# Interface substitutions in a minibinder against a Rhizobacter BLUF domain protein

The starting design was a helical minibinder of 85 residues that had no reliably predicted position on its target, a BLUF domain-containing protein from Rhizobacter sp. All structures and binding effects described here were computed from models of the complex, not measured.

Target sequence: MSATDLVSCVLWVSWLAPETSLSVVKDIWQTSRQRNATLGLTGAVIFDGERFCELLEGPVLDISAVYRDVEADARHTGLRVLHISTGGAPRRQKQWCSGYCDASALDIFFDEAGLQGDAAASAFFELLPRCDLSP

Starting binder sequence: MSRRRRLRRELRLLREEREYIRALLESGDYDLEDLIATAILFFPDVSPEEIEEKFSSATSPEDIAEVVEEIYEEARRRRRRRSRR

Folding the sequences together gives this model.
Amino acid sequence: MSATDLVSCVLWVSWLAPETSLSVVKDIWQTSRQRNATLGLTGAVIFDGERFCELLEGPVLDISAVYRDVEADARHTGLRVLHISTGGAPRRQKQWCSGYCDASALDIFFDEAGLQGDAAASAFFELLPRCDLSP
Amino acid sequence: MSRRRRLRRELRLLREEREYIRALLESGDYDLEDLIATAILFFPDVSPEEIEEKFSSATSPEDIAEVVEEIYEEARRRRRRRSRR
């Protein structure tokens, strides 16, 4: 495994903007899927009907570009980073996937005294098998 | 959204991102490489090379806090300058 296989990892949360149709989520994800594939970024996003939780893996500069696009996108609000790590670990996802989860599954990431750091990343990866991810 | 309104939103978000780093520093639960990656993520107006250079001589928590402030202020100044063009 070469050094180029080791990646940075960023986990963040946000809300679907008020008065935004749920059908917009598929449009957001189609755009995101294409952009992330072009940049070679992997990871996943989970939506519970109101809230997003997303993890990206890859070079930090490419993740930064995506984070800025998300920050500028009026279809999201309340963007907050839960975890950042430098490229010390292999990728855990083979591609960027999207999925839905039950209404309460993301509460742990949105609690005011909620998860941050390595614990948040671990909880996110433990959640993924229950979310029917789609590439 | 107007250019002025977009700038105000962007500056507000920069402040929130600085506060994230400040909270991380106050907790004491960090390593320098992760702070550098965080600054690179949050402050694209300042190049990765400049960010790394500013942290290269920081040894104490107080030094690190000062570097974060310098990067934030420079990012803010560059963002304002870019928006006027």
């Amino acid at each position: 495994m070469s050094a180029t296989d080791l990646v940075s990892c960023v986990l963040w949360v946000s809300w679907l903007a008020p008065e935004t149709s749920l059908s917009v989520v598929k449009d957001i994800w189609q755009t995101s899927r294409q952009r992330n594939a072009t940049l070679g970024l992997t990871g996943a996003v989970i939506f519970d009907g109101e809230r997003f939780c997303e993890l990206l893996e890859g070079p930090v500069l490419d993740i930064s570009a995506v984070y800025r696009d998300v920050e500028a996108d009026a279809r999201h609000t309340g963007l907050r980073v839960l975890h950042i790590s430098t490229g010390g670990a292999p990728r855990r996802q083979k591609q960027w996937c999207s999925g839905y989860c039950d209404a309460s599954a993301l509460d742990i990431f949105f609690d005011e005294a909620g998860l941050q750091g390595d614990a948040a990343a671990s909880a996110f990866f433990e959640l993924l098998p229950r979310c029917d991810l789609s590439p | 959204m107007s250019r002025r309104r977009r700038l105000r939103r962007e500056l507000r978000l920069l402040r929130e991102e600085r506060e994230y780093i400040r909270a991380l520093l106050e907790s004491g639960d960090y390593d320098l490489e992760d702070l550098i990656a965080t600054a690179i993520l949050f402050f694209p107006d300042v190049s990765p090379e400049e960010i790394e250079e500013k942290f290269s001589s920081a040894t104490s928590p107080e030094d690190i806090a000062e570097v974060v402030e310098e990067i934030y202020e420079e990012a803010r100044r560059r963002r304002r300058r870019r928006s006027r063009r």

Each mutant carried one or more swaps in the binder and was compared with the parent sequence, meaning the best design at that point.

## The second helix and its neighbours

The first mutant changed glutamate 33 to glycine, leucine 41 to isoleucine and glutamate 52 to valine. Its predicted affinity improved greatly, and it became the parent sequence. The binder now adopted a defined position, with Ile41 of the second helix nestled among target Val60, Ile63, Ser64, Tyr67 and Ile84. Gly33, in the same helix, only grazed target Thr86, and Val52 in the third helix made no consistent contact.

A branched hydrocarbon side chain plausibly suited this largely nonpolar patch. However, two negative charges were removed at the same time, so no single swap could be credited.

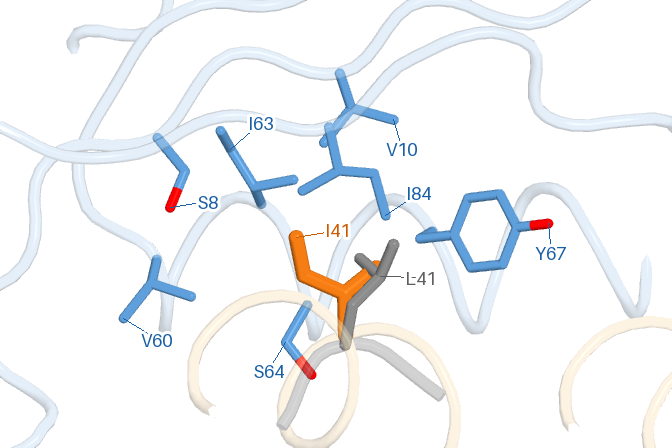
Leucine 41 to isoleucine beside target Val60, Ile63, Ser64, Tyr67 and Ile84, with the old side chain gray, the new one orange and target residues blue. The close-ups each come from a single predicted structure, whose polar contacts are dashed; only those that persist from model to model count as bonds in the text.

The next mutant combined arginine 9 to glutamine, alanine 37 to serine and isoleucine 40 to serine. Set against the parent sequence, its computed affinity came out far behind, and it could no longer be placed reliably. In the parent, Arg9 of the first helix hydrogen-bonded to the backbone of target Glu71 and Asp73, while Ala37 and Ile40 of the second helix rested against target Thr86 and Val60, respectively. Shortening the hydrogen-bond donor and making two nonpolar contacts polar could both have contributed.

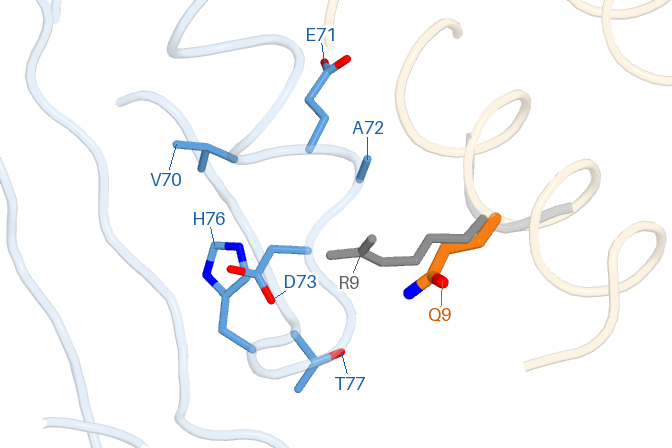
Arginine 9 to glutamine, superimposed on the parent's pose, near target Glu71, Asp73 and Thr77.

Changing arginine 9 to histidine, tyrosine 20 to methionine and alanine 37 to serine appeared, in the model, to leave the binder much worse at binding. His9 lost the backbone hydrogen bonds and merely brushed target Thr77. Met20, also in the first helix, still lay against target Val81 but lacked the hydroxyl to hydrogen-bond with the backbone of target Ile84. Ser37 contacted target Val60 and Thr86. Elsewhere, binder Phe42 parted from target Tyr67, and binder Arg79 gained a salt bridge to target Glu71. Losing the first helix's hydrogen bonds at both sites was a plausible cause of the decline.

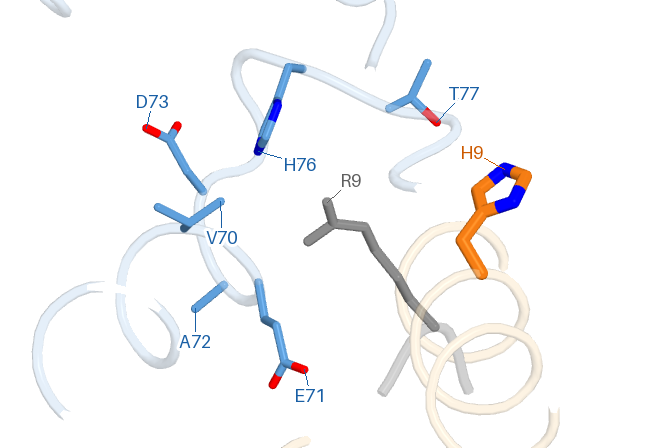
Arginine 9 to histidine near target Glu71, Asp73 and Thr77.

For the mutant carrying leucine 13 to methionine, aspartate 34 to glutamine and alanine 37 to serine, predicted affinity held about steady, and the parent sequence was kept. Residue 13 in the first helix shifted its contact from target Glu71 to Leu79. Asp34 in the second helix had touched target Ser85 and hydrogen-bonded to the Thr86 backbone, whereas Gln34 bonded to the backbone of target Ile84. Ser37 replaced alanine's packing against target Thr86 with a hydrogen bond.

These exchanges apparently balanced. Because Ser37 was tolerated here, its companion swaps were the likelier causes of the two preceding losses.

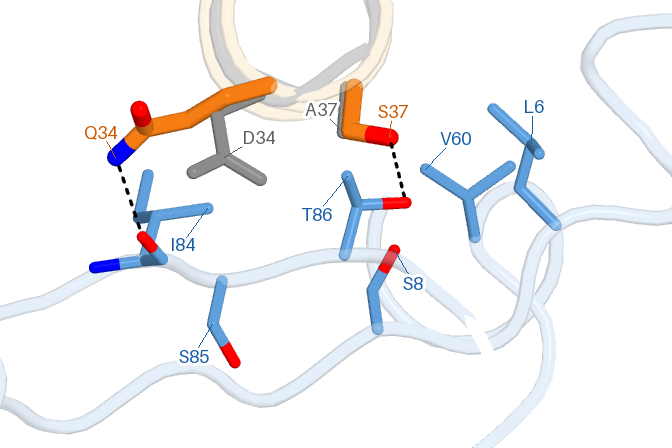
Aspartate 34 to glutamine and alanine 37 to serine beside target Ile84, Ser85 and Thr86.

With aspartate 45 changed to tyrosine, modelled affinity came out behind that of the parent sequence. Asp45, in the loop after the second helix, had no persistent target partner, whereas Tyr45 leaned on target Arg68. The added contact did not explain the decline.

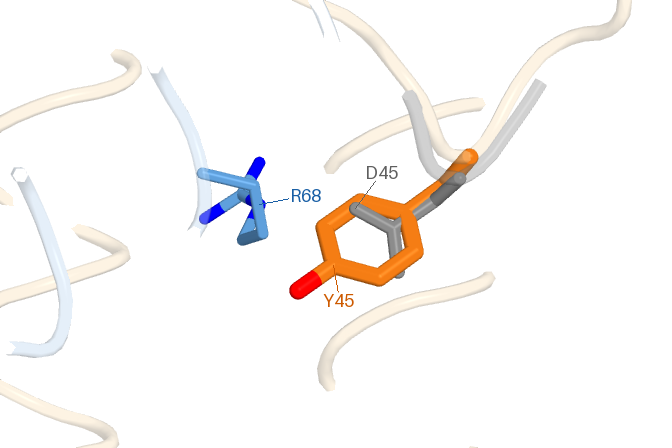
Aspartate 45 to tyrosine beside target Arg68.

## The target strand from Ile84 to Thr86

The single swap of aspartate 34 to tyrosine appeared to make the modelled binder far worse at binding. In place of aspartate's contacts with target Ser85 and the Thr86 backbone, Tyr34 lay across target Ile84 and Thr86 and hydrogen-bonded to the Ile84 backbone. Binder Ile41 gained target Val10 but lost Ser64 and Ile84, and binder Tyr20 lost target Val81. The bulky ring may have made its own contacts at the cost of displacing more useful ones.

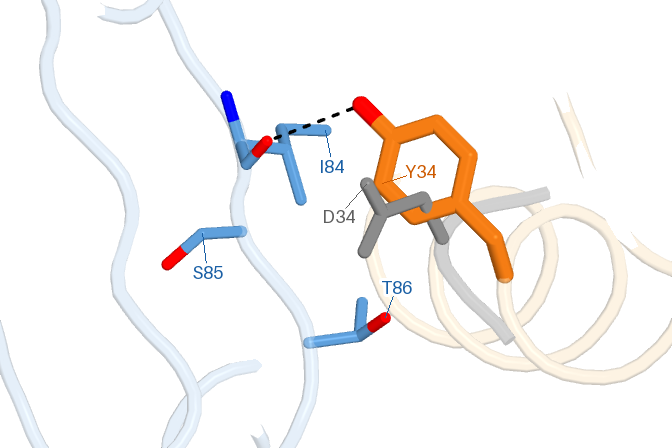
Aspartate 34 to tyrosine beside target Ile84, Ser85 and Thr86.

For the mutant combining aspartate 34 to serine, threonine 38 to serine and threonine 59 to glutamate, predicted affinity improved, and all three swaps entered the parent sequence. Ser34 gave up the contact with target Ser85 but kept the hydrogen bond to the Thr86 backbone. Ser38, one helical turn away, touched target Ile84 more lightly than threonine had, while binder Tyr20 gained packing against that same residue. Loop residue 59 had no lasting contact in either form.

Smaller side chains may have let the binder settle more comfortably along the strand, although the three effects were not separated.

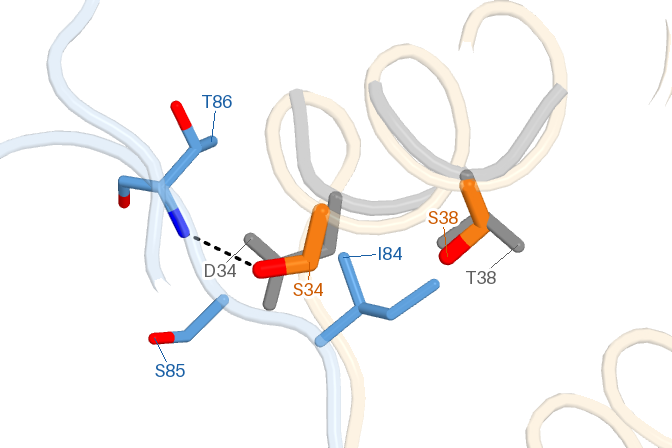
Aspartate 34 to serine and threonine 38 to serine beside target Ile84, Ser85 and Thr86.

## The target helix from Val60 to Glu71

After the swap of isoleucine 40 to lysine, computed affinity fell far behind that of the new parent sequence, and no dependable binding position emerged. Ile40 had covered target Val60 while its backbone hydrogen-bonded to target Ser64. Lysine could in principle make the same backbone bond, so the loss probably reflected placing a charged side chain against a nonpolar surface.

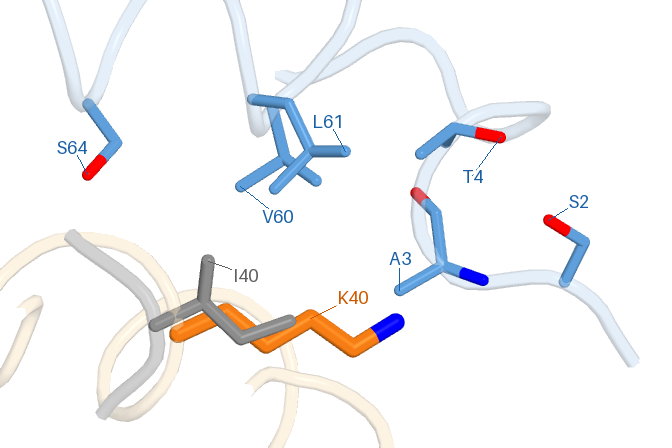
Isoleucine 40 to lysine, superimposed on the parent's pose, near target Val60, Leu61 and Ser64.

In the model, changing glutamate 16 to alanine, serine 34 to phenylalanine and phenylalanine 42 to tyrosine seemed to leave a much poorer binder, whose placement was uncertain. Glu16 of the first helix had only skimmed target Leu79, and Ser34 had bonded to the target Thr86 backbone. Phe42 of the second helix had fitted among target Tyr67, Val81 and Ile84. A ring at position 34 echoed the unfavourable tyrosine there, and a hydroxyl at position 42 may have been hard to bury, but neither was isolated.

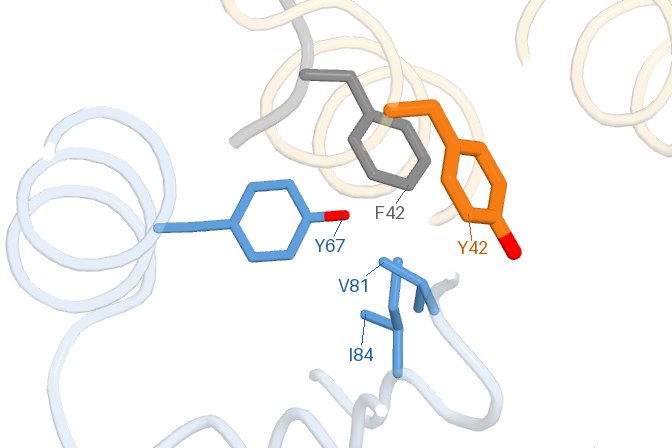
Phenylalanine 42 to tyrosine among target Tyr67, Val81 and Ile84.

For the glutamate 17 to arginine mutant, predicted affinity was essentially unchanged, and the swap was not retained. Glu17 in the first helix had placed a negative charge near target Glu71. Arg17 formed a salt bridge with that residue but also approached the positive charge of target Arg68. New hydrogen bonds from the backbones of binder Ser34 and Ile41 came with losses elsewhere, including the bond from binder Arg9 to the target Glu71 backbone. One repulsion seemed to have been traded for another.

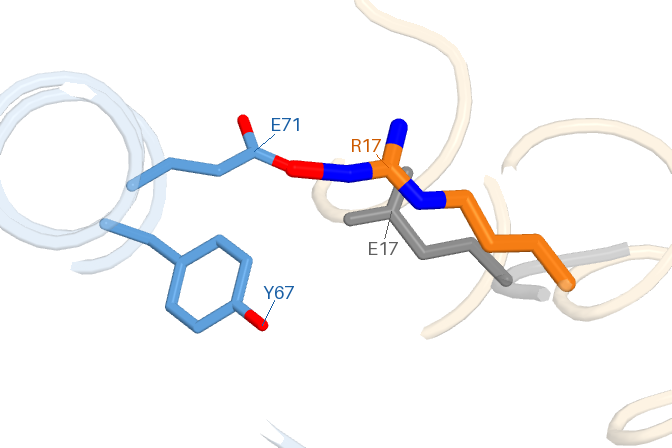
Glutamate 17 to arginine near target Tyr67 and Glu71.

The modelled affinity of the glutamate 17 to lysine mutant came out ahead, making it the new parent sequence. Lys17 also replaced the repulsion from target Glu71 with a salt bridge, but without a close approach to target Arg68 or any loss of other contacts. Its compact amino group probably suited this site of mixed charge better than arginine's broad guanidinium group.

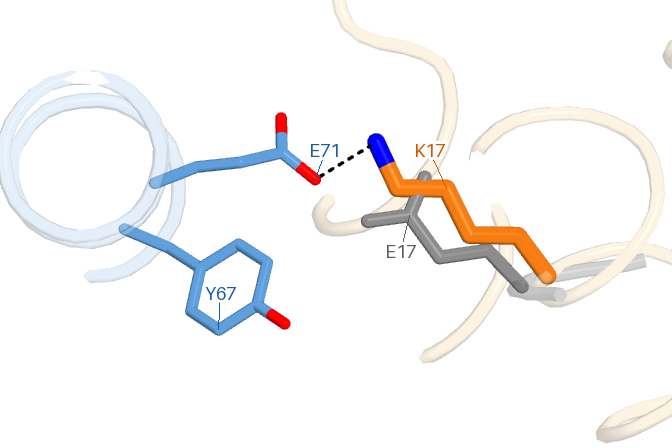
Glutamate 17 to lysine near target Tyr67 and Glu71.

## The Val81 patch and the target's amino terminus

Together, arginine 9 to isoleucine, tyrosine 20 to lysine and proline 44 to leucine left the binder far worse at binding in the model, with no well-defined position. Isoleucine could not reproduce arginine's side-chain hydrogen bond to the target Glu71 backbone. Lysine put a charge where Tyr20 had covered target Val81 and Ile84, and leucine replaced a rigid loop residue that had rested on target Arg68. Any of these could have unsettled the complex.

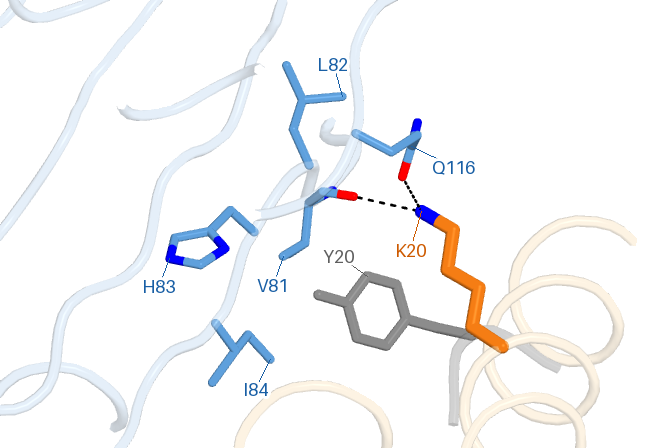
Tyrosine 20 to lysine near target Val81, Leu82, His83 and Ile84.

For the mutant with aspartate 31 to threonine, phenylalanine 42 to isoleucine and valine 52 to tryptophan, predicted affinity declined sharply. Ile42 scarcely reached target Tyr67, Val81 and Ile84, which the phenyl ring had bridged. Loop residue 31 lost a faint contact with target Thr86, and Trp52 lost the contact that Val52 by now made with target Ala3. Although some packing appeared elsewhere, binder Ile41 also separated from target Ser64 and Tyr67. An underfilled site at position 42 was a reasonable, though unproven, explanation.

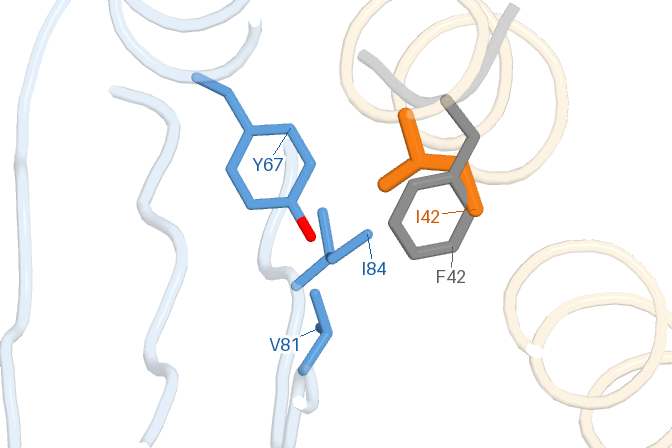
Phenylalanine 42 to isoleucine among target Tyr67, Val81 and Ile84.

The computed affinity of the valine 52 to isoleucine mutant came out about even with that of the parent sequence, and valine was kept. Ile52 extended the contact from target Ala3 to Met1 and Ser2 as well. Chain ends are often mobile, which may be why the extra contact brought no clear benefit.

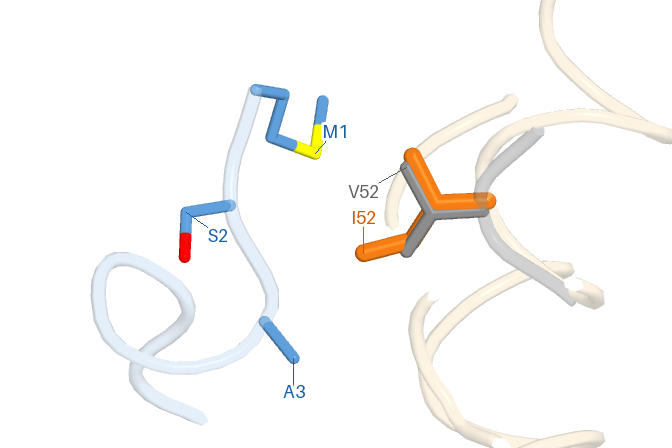
Valine 52 to isoleucine beside target Met1, Ser2 and Ala3.

Swapping arginine 9 to methionine, tyrosine 20 to lysine and valine 52 to leucine appeared to weaken modelled binding greatly. Met9 lost the bond to the target Glu71 backbone and found no stable partner. Lys20 hydrogen-bonded to the backbone of target Val81 but gave up tyrosine's packing and its bond to target Ile84. Residue 52 moved from target Ala3 to Thr4, and binder Leu13, Ile36 and Phe42 also lost contacts. Every mutant that replaced both Arg9 and Tyr20 fared much worse, suggesting that at least one of the pair mattered.

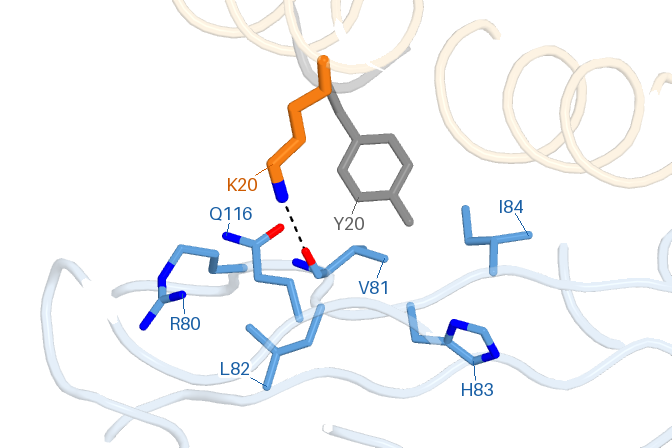
Tyrosine 20 to lysine near target Arg80, Val81 and Ile84.

With leucine 13 changed to phenylalanine, aspartate 31 to serine and proline 48 to valine, predicted affinity declined. Phe13 lay against target Glu71 as leucine had, and Ser31 lost the light contact with target Thr86. Pro48 in the third helix had sat against target Leu61, whereas Val48 only grazed Leu61 and Thr4. Binder Ala37 gained target Thr86, but binder Ile36, Ile41 and Val52 lost target Leu6, Ile84 and Ala3, respectively. This pattern suggested a shift in seating that could not be assigned to one swap.

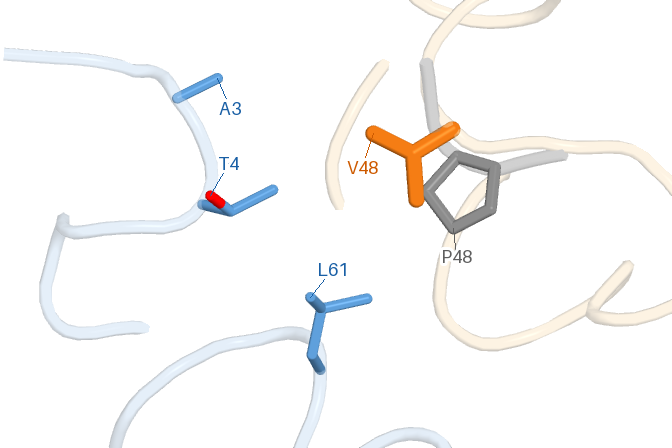
Proline 48 to valine near target Ala3, Thr4 and Leu61.

## The interface as a whole

The best design overall was the parent sequence established by glutamate 17 to lysine, which also carried Gly33, Ser34, Ser38, Ile41, Val52 and Glu59 from earlier mutants. Its interface was modelled with confidence, and its predicted binding was far better than that of the starting design.

Final binder sequence: MSRRRRLRRELRLLREKREYIRALLESGDYDLGSLIASAIIFFPDVSPEEIVEKFSSAESPEDIAEVVEEIYEEARRRRRRRSRR

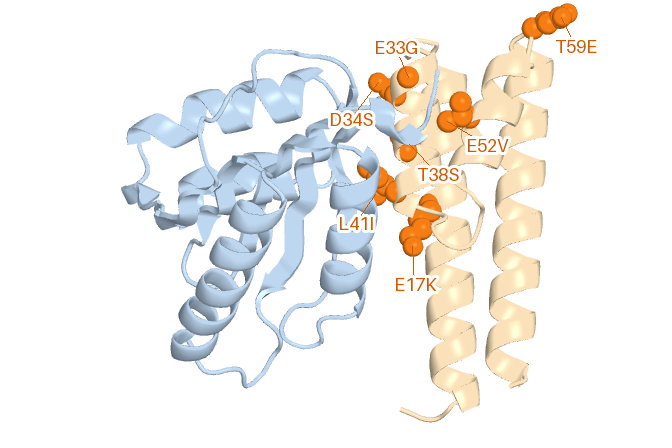
The final complex, with the target pale blue, the binder pale orange and side chains that differ from the start as orange spheres.

The predictions favoured a nonpolar centre on the binder's second helix: Ile40 against target Val60, Ile41 between the target's helix and Ile84, and the ring of Phe42 spanning target Tyr67, Val81 and Ile84. On the first helix, they favoured lysine at position 17 opposite target Glu71. Combined swaps gave less direct support to a long hydrogen-bond donor at position 9, a tyrosine at 20 that both packed and hydrogen-bonded, and small side chains at 34 and 38. Binder Leu13, Ile36, Pro44, Pro48 and Val52 supplied the surrounding packing.

The predictions disfavoured lysine at binder position 40, an aromatic ring at 34, tyrosine at 45 and combinations that removed Phe42 or both Arg9 and Tyr20. At position 17, they preferred a charge that paired with target Glu71 while staying clear of target Arg68. Added contact alone was no guarantee of better predicted binding, particularly when it disturbed the central packing.